# Fitting a minibinder to pyridoxamine 5'-phosphate oxidase

The binder covers a patch of pyridoxamine 5'-phosphate oxidase from Halobacteria that is made mostly of loops, with short stretches of strand and helix. Tryptophans, prolines and a methionine offer nonpolar surface, while charged side chains and backbone groups offer hydrogen bonds.

Target sequence: MTVDPEVERLLTSEPVMAHLATCSDGRPHVAPVWYDYADGVVEILTTGRKLANIRENPLVALSVQKDEGGQAEWMVSLLGTAEVVEDEEATRAAESRINPKYGAPPDAWTGNTLVRVEVGSASSRTY

Starting binder, 64 residues: GPEEAERILEELIRAVVAEMRAQGSSEEEVEAAVRDIREEVEKHNLSTRRELRIIAQATLAQWL

Computed backbone of the complex, before any changes:
């Protein structure tokens, strides 16, 4: 499913961090992530509690907000379904897109797992 | 220099460890995150505050 062009424009405009919400056994977790967005899919490289939660419950939410000094410029909120991708080639390709976006070497962190979030719904607001 | 880079890295690692513990990470996870940070710093010959901060902060985010 594709998203509103305004949502796509905002998600691809600059290297803003996203906050990913996951949940397992009724216990929510939220943490910042780096991401890449294309064609209705958010790609994330992760490990830890986010990954463990996703393996138990693929339903996730994501918030991306650009702000400065406590004043929001825009935000995107989305709900989606996460898939753990067990594909080394896809993972390295995602690393080479995501890491440089945020200023890291393209081959950093070989222990992460690729997660693809298929967007179910998304909305945006510009202030 | 190398001594200043190590001081910066130690400070950043302490902050990562403190945050992981506050969020309920296991000691095994904390040790793995510290290992990840040090391996990337060595692998890429990182030495500036900006480079070290990027690696430490991103590693923390990946483990949370």
């Amino acid at each position: 499913m594709t998203v509103d062009p305004e949502v796509e424009r905002l998600l691809t405009s600059e290297p803003v961090m996203a906050h990913l919400a996951t949940c397992s056994d009724g216990r929510p977790h939220v943490a910042p992530v780096w991401y890449d967005y294309a064609d209705g899919v958010v790609e994330i490289l992760t490990t830890g509690r986010k990954l463990a939660n996703i393996r138990e419950n693929p339903l996730v939410a994501l918030s991306v907000q650009k702000d400065e000094g406590g004043q929001a410029e825009w935000m995107v909120s989305l709900l989606g379904t996460a898939e753990v991708v067990e594909d080394e080639e896809a993972t390295r390709a995602a690393e080479s897109r995501i890491n440089p976006k945020y200023g890291a070497p393209p081959d950093a962190w070989t222990g992460n797992t690729l997660v693809r979030v298929e967007v179910g719904s998304a909305s945006s607001r510009t202030y | 220099g190398p001594e200043e880079a190590e001081r910066i890295l130690e400070e950043l690692i302490r902050a990562v460890v403190a945050e992981m513990r506050a969020q309920g990470s296991s000691e095994e996870e904390v040790e793995a995150a510290v290992r990840d940070i040090r391996e990337e710093v060595e692998k890429h010959n990182l030495s500036t505050r900006r480079e070290l901060r990027i690696i430490a902060q991103a590693t923390l985010a990946q483990w949370l």

All structures and binding outcomes here are computed, not measured.

At the start, the binder's second helix meets the target loop around Pro105 and Trp109. Its third helix and tail reach from that loop to target Trp34, Pro32, Thr47 and Lys50. Each design is made from the best design so far and compared with it, and its changes carry forward only if it ranks higher.

## The helices facing the target's tryptophans

Design 1. Would Q23K+I55V be expected to give a better binder than the start?

Result: No, a worse one is predicted. Binder Ile55, in the third helix, rests against target Trp109, while Gln23, in the first, only grazes target Arg49. The variant cannot be placed reliably. Valine is one carbon smaller and may cover the tryptophan less well, but either change could be responsible.

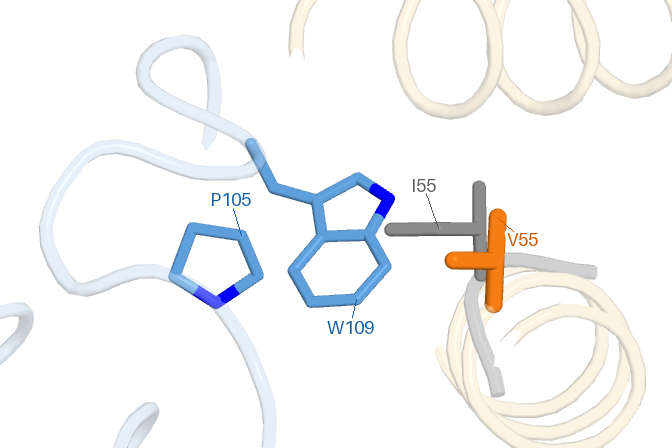
I55V beside target Pro105 and Trp109, with the old side chain gray, the new one orange and target residues blue. The close-ups each come from a single predicted structure, whose polar contacts are dashed; the description keeps to bonds found in a majority of the models.

Design 2. True or false: A58S changes predicted binding very little?

Result: False; predicted binding deteriorates. Binder Ala58, in the third helix, nestles against target Trp34 and Trp109. Serine's contacts are uncertain, but its hydroxyl may be costly to bury against two aromatic rings.

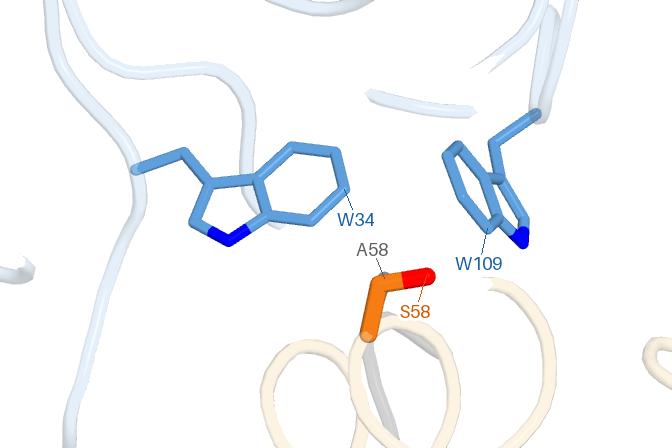
A58S with target Trp34 and Trp109.

Design 3. Is predicted binding up, down or flat after E40Y+A58Y?

Result: Down, so the start remains the best design so far. Binder Glu40, in the second helix, lies against target Ala108 and Trp109 and hydrogen-bonds to the latter's backbone. No dependable arrangement emerges for the variant. One tyrosine could disrupt that bond, and the other could crowd the tryptophans beside binder position 58.

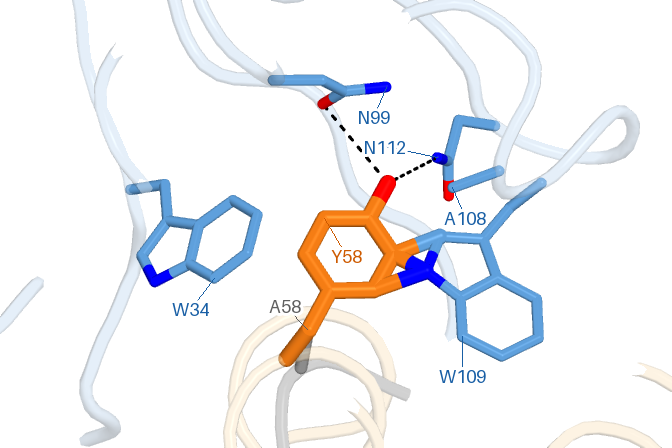
A58Y with target Trp34, Trp109 and their neighbors.

Design 4. How does predicted affinity respond to S25N+Q62N?

Result: Predicted affinity rises sharply, and both changes carry forward. Binder loop position 25 only brushes target Arg49, before and after. In the third helix, binder Gln62 touches target Trp109 and Asn112, hydrogen-bonds to Asn112, and bonds through its backbone to target Thr46 and Thr47. Asn62 keeps only the Thr47 bond and adds one from its backbone to target Lys50.

The shorter amide may let the helix end settle more comfortably. However, the contacts do not readily explain so large a gain, and neither change is tested alone.

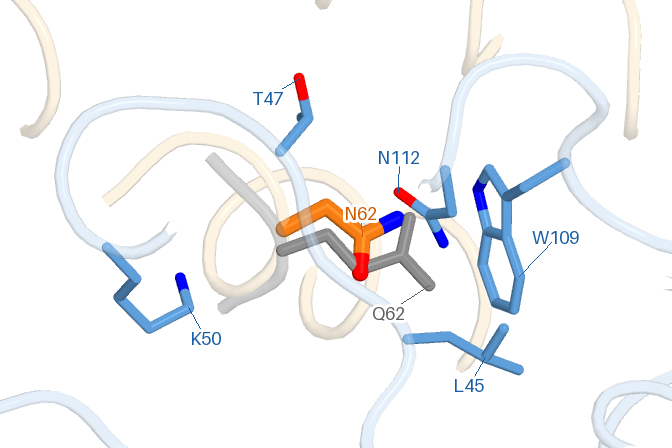
Q62N among target Leu45, Thr47, Lys50, Trp109 and Asn112.

## The binder's tail and the target's Trp109 loop

Design 5. Does A58Y+L64K represent an improvement in predicted binding?

Result: No, a large regression. The backbone of binder Leu64, at the chain's end, hydrogen-bonds to target His29 and Lys50. The variant's placement is unresolved. Tyrosine may again overfill the space by the target's tryptophans, and the added positive charge may be unwelcome near Lys50.

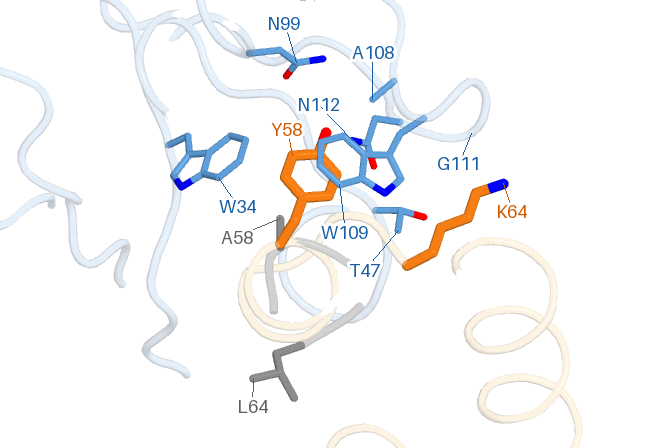
A58Y+L64K laid onto the earlier design's pose, with target residues including Trp34, Thr47 and Trp109.

Design 6. Is N25D+H44S predicted to make the binder bind better?

Result: No, modelled binding is far worse. Binder His44, in the second helix, leans on target Pro105 and hydrogen-bonds to target Asp107, whereas binder Asn25 hardly meets the target. The new contacts are unclear. Serine is probably too short to do both of histidine's jobs, though the aspartate may share the blame.

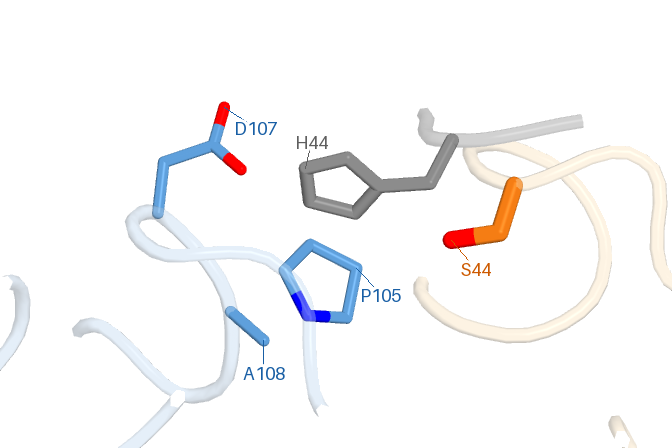
H44S near target Pro105, Asp107 and Ala108.

Design 7. Would E40W be expected to beat the best design so far?

Result: No, it gives a much worse predicted binder. This change isolates binder Glu40, and without it the complex has no well-defined arrangement. Glutamate can accept a hydrogen bond from the backbone of target Trp109. An indole cannot take that role and may also be too bulky.

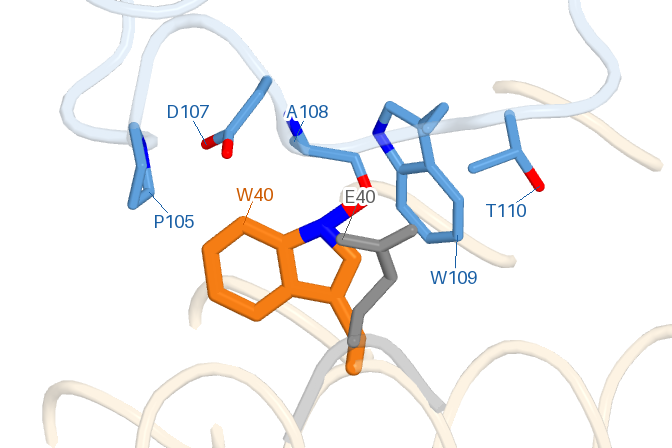
E40W beside target Pro105, Asp107, Ala108, Trp109 and Thr110.

Design 8. True or false: E40R+I54L leaves predicted binding much as it is?

Result: False; predicted binding deteriorates severely. Arginine puts a positive hydrogen-bond donor where binder Glu40 offers a negative acceptor. Binder Ile54, in the third helix, fits against target Trp34, Gly103 and Ala104, where leucine's different branching might fit less well. The new geometry is uncertain, and the two effects cannot be separated.

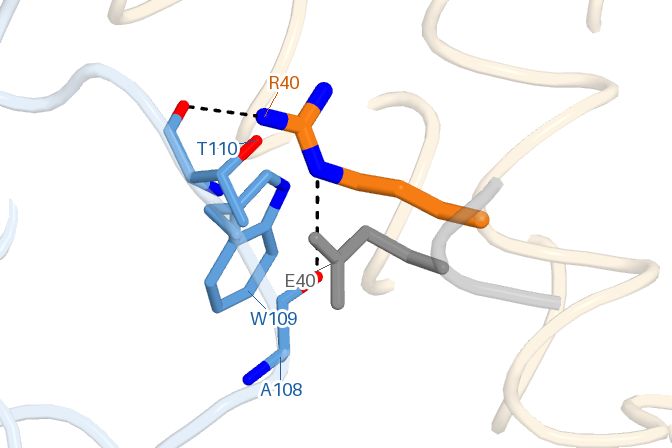
E40R with target Ala108, Trp109 and Thr110.

## Around target Pro32 and Arg49

Design 9. Does N25E+W63N send predicted binding up or down, or leave it flat?

Result: Far down. Binder Trp63, at the end of the third helix, covers target Thr47, while binder Asn25 only skims target Arg49. The variant has no trustworthy placement. Losing the broad ring is a plausible cause, although the glutamate may contribute.

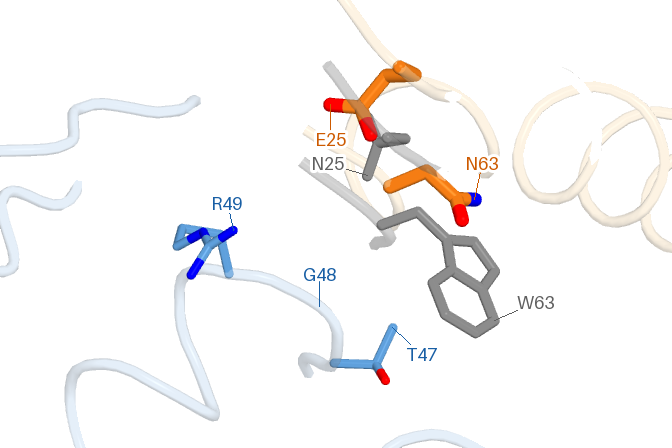
N25E+W63N near target Thr47, Gly48 and Arg49.

Design 10. What happens to predicted affinity with G24D+A61F?

Result: Predicted affinity rises, and both changes join the best design so far. In the third helix, binder Phe61 keeps alanine's backbone hydrogen bond to target Lys50 and adds packing against target Met17 and Pro32. Nearby, binder Asn62 gains a hydrogen bond to target Asn112, and binder Trp63 now reaches target Gly48.

In the binder's loop, Gly24 grazes target Arg49, but Asp24 makes no lasting contact. The ring's fit against nonpolar methionine and proline is therefore the likelier cause, though it is not isolated.

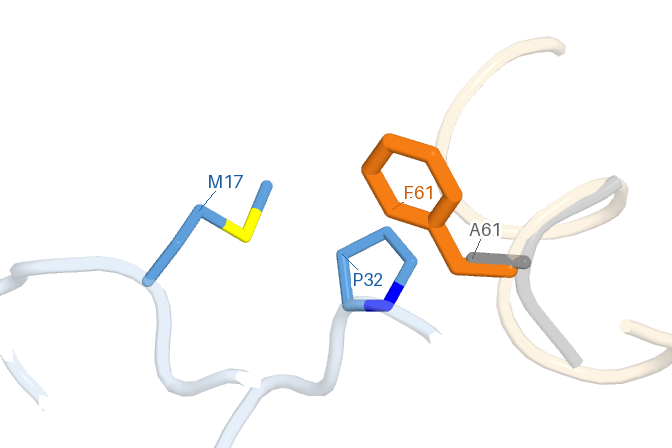
A61F with target Met17 and Pro32.

## The two flanks of the interface

Design 11. Is E40Y an improvement in predicted binding?

Result: No, a major regression. Tyrosine, paired with another change in design 3, now stands alone, and its contacts again cannot be assigned. As with tryptophan, a rigid ring seems a poor substitute for a flexible carboxylate side chain reaching the backbone of target Trp109.

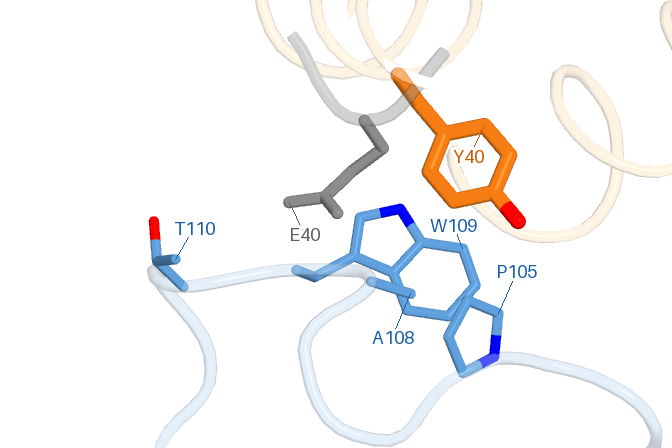
E40Y beside target Pro105, Ala108, Trp109 and Thr110.

Design 12. Does E40F+L64Y strengthen modelled binding?

Result: No, it is predicted to bind far worse. In the best design so far, binder Leu64 only lightly touches target His29, Ala31, Arg49 and Lys50. Phenylalanine's side chain cannot make the hydrogen bond of binder Glu40, which could account for the loss. With no reliable structure, little can be said about the tail's tyrosine.

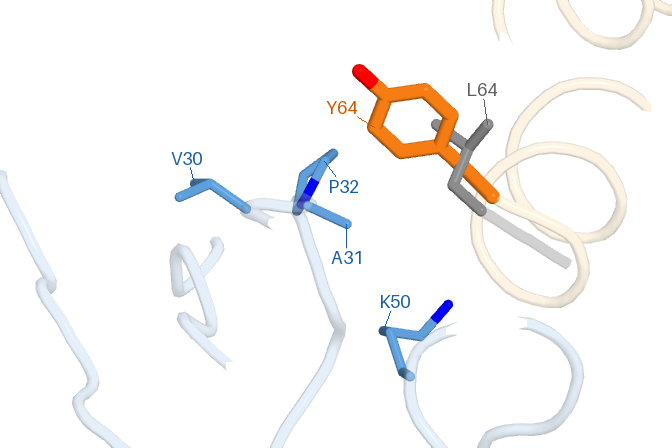
L64Y near target Val30, Ala31, Pro32 and Lys50.

Design 13. Would choosing N25D+F61D give a better predicted binder?

Result: No, a worse one. Binder Asp25 forms a salt bridge with target Arg49, where Asn25 has no stable contact. Binder Asp61 still meets target Pro32 and Lys50 but loses Met17, and the bond from binder Asn62 to target Asn112 disappears. Replacing a ring with a charge on this nonpolar patch probably costs more than the salt bridge returns.

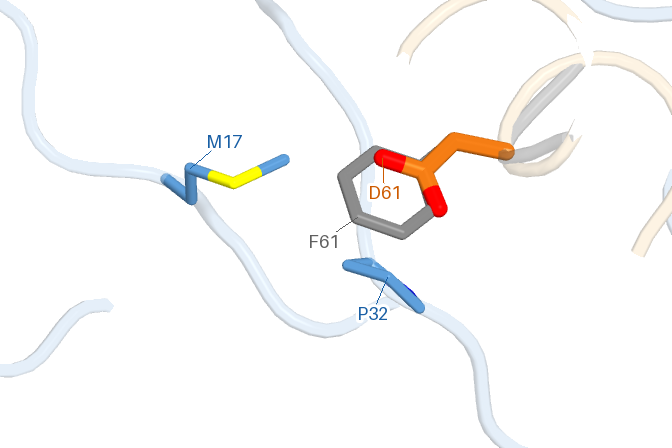
F61D with target Met17 and Pro32.

## Along target Trp34 and Trp109

Design 14. True or false: I54M+T59W makes little difference to predicted binding?

Result: False; predicted binding deteriorates greatly. Binder Ile54 sits against target Trp34, Gly103 and Ala104, and binder Thr59, on the same helix, hydrogen-bonds to target Trp109. How the variant sits is unclear. Tryptophan removes the hydroxyl and adds bulk, while methionine is more flexible than isoleucine; either could spoil the fit.

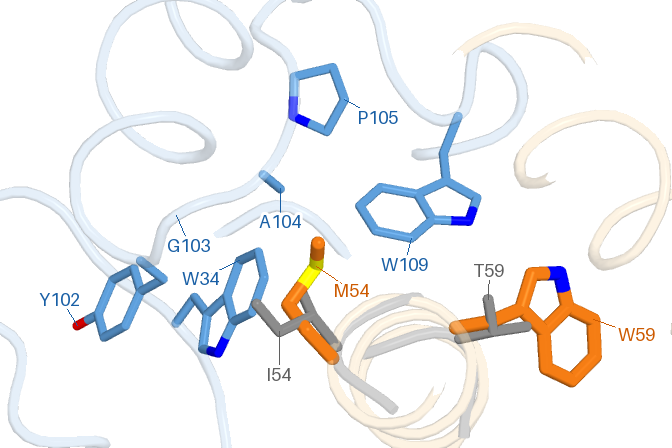
I54M+T59W with target residues including Trp34, Gly103, Ala104 and Trp109.

Design 15. Up, down or flat: where does predicted binding go after A58G?

Result: Up, and the change is kept. Binder Ala58 presses on target Trp34 and Trp109, whereas glycine scarcely reaches them. Trp34 loses its contact with binder Ile54 and gains one with binder Phe61. Glycine usually destabilizes a helix, but removing the methyl group here may let the two rings meet.

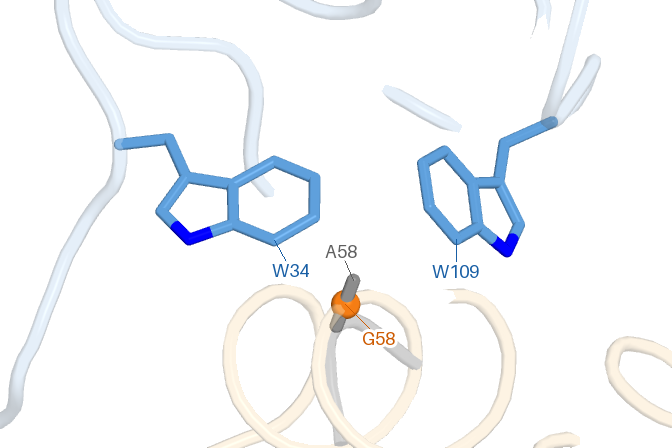
A58G with target Trp34 and Trp109.

Design 16. How does E29Q+D36F change predicted affinity?

Result: Predicted affinity falls steeply. Both positions lie in the binder's second helix, where Glu29 just brushes target Gly48 and Asp36 skims target Trp109. These slight contacts do not explain the loss, and the variant yields no dependable structure.

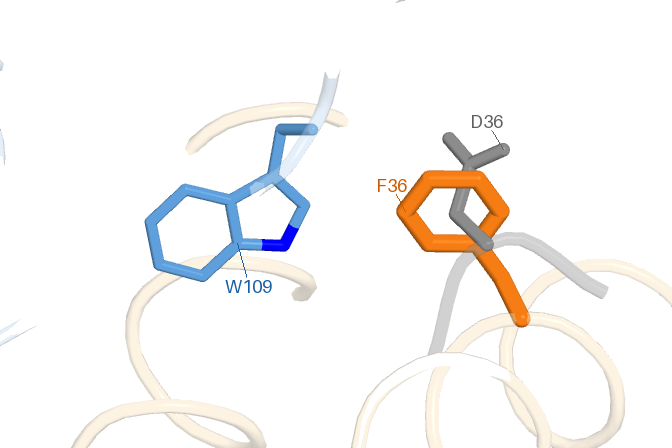
D36F beside target Trp109.

## What the target surface favors

The best design overall is design 15, which carries G24D+S25N+A58G+A61F+Q62N. Its predicted binding is far better than the start's, and its interface is modelled with confidence.

Final sequence: GPEEAERILEELIRAVVAEMRAQDNSEEEVEAAVRDIREEVEKHNLSTRRELRIIAQGTLFNWL

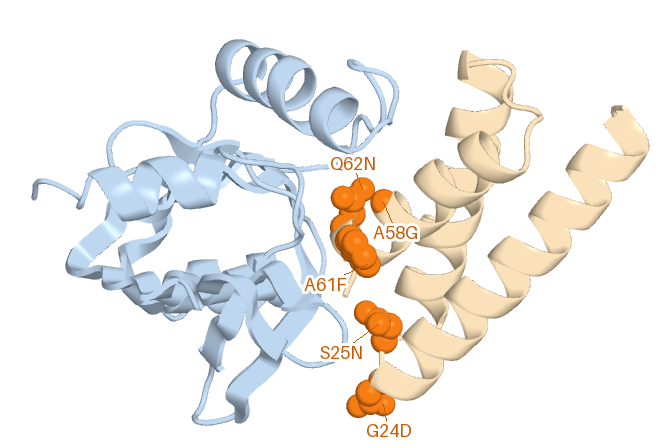
The whole final complex, with the target pale blue, the binder pale orange and side chains that differ from the start as orange spheres.

Along the target's Trp109 loop, the predictions favor well-placed polar partners. Binder Glu40, which bonds to the loop's backbone, has the clearest support. Binder Lys43 and His44 engage target Asp107, and binder Thr59 bonds to Trp109. Beside them, binder Ile54 and Ile55 supply branched, nonpolar packing. The evidence for binder positions 44, 54, 55 and 59 comes from paired changes, and Lys43 is never varied.

Facing the target's tryptophans, the predictions favor a very small residue at binder position 58, with glycine ahead of alanine when Phe61 is present. Paired changes also point to an aromatic ring at binder position 61 against target Met17, Pro32 and Trp34, a short amide at 62 beside target Asn112, and a broad ring at 63 over target Thr47 and Gly48. The backbone of this stretch adds hydrogen bonds to target Thr46, Thr47 and Lys50.

The predictions argue against aromatic rings at binder position 40 and serine at 58. Less directly, they disfavor arginine at 40, tyrosine at 58, and giving up nonpolar packing at 61 for a salt bridge at the rim.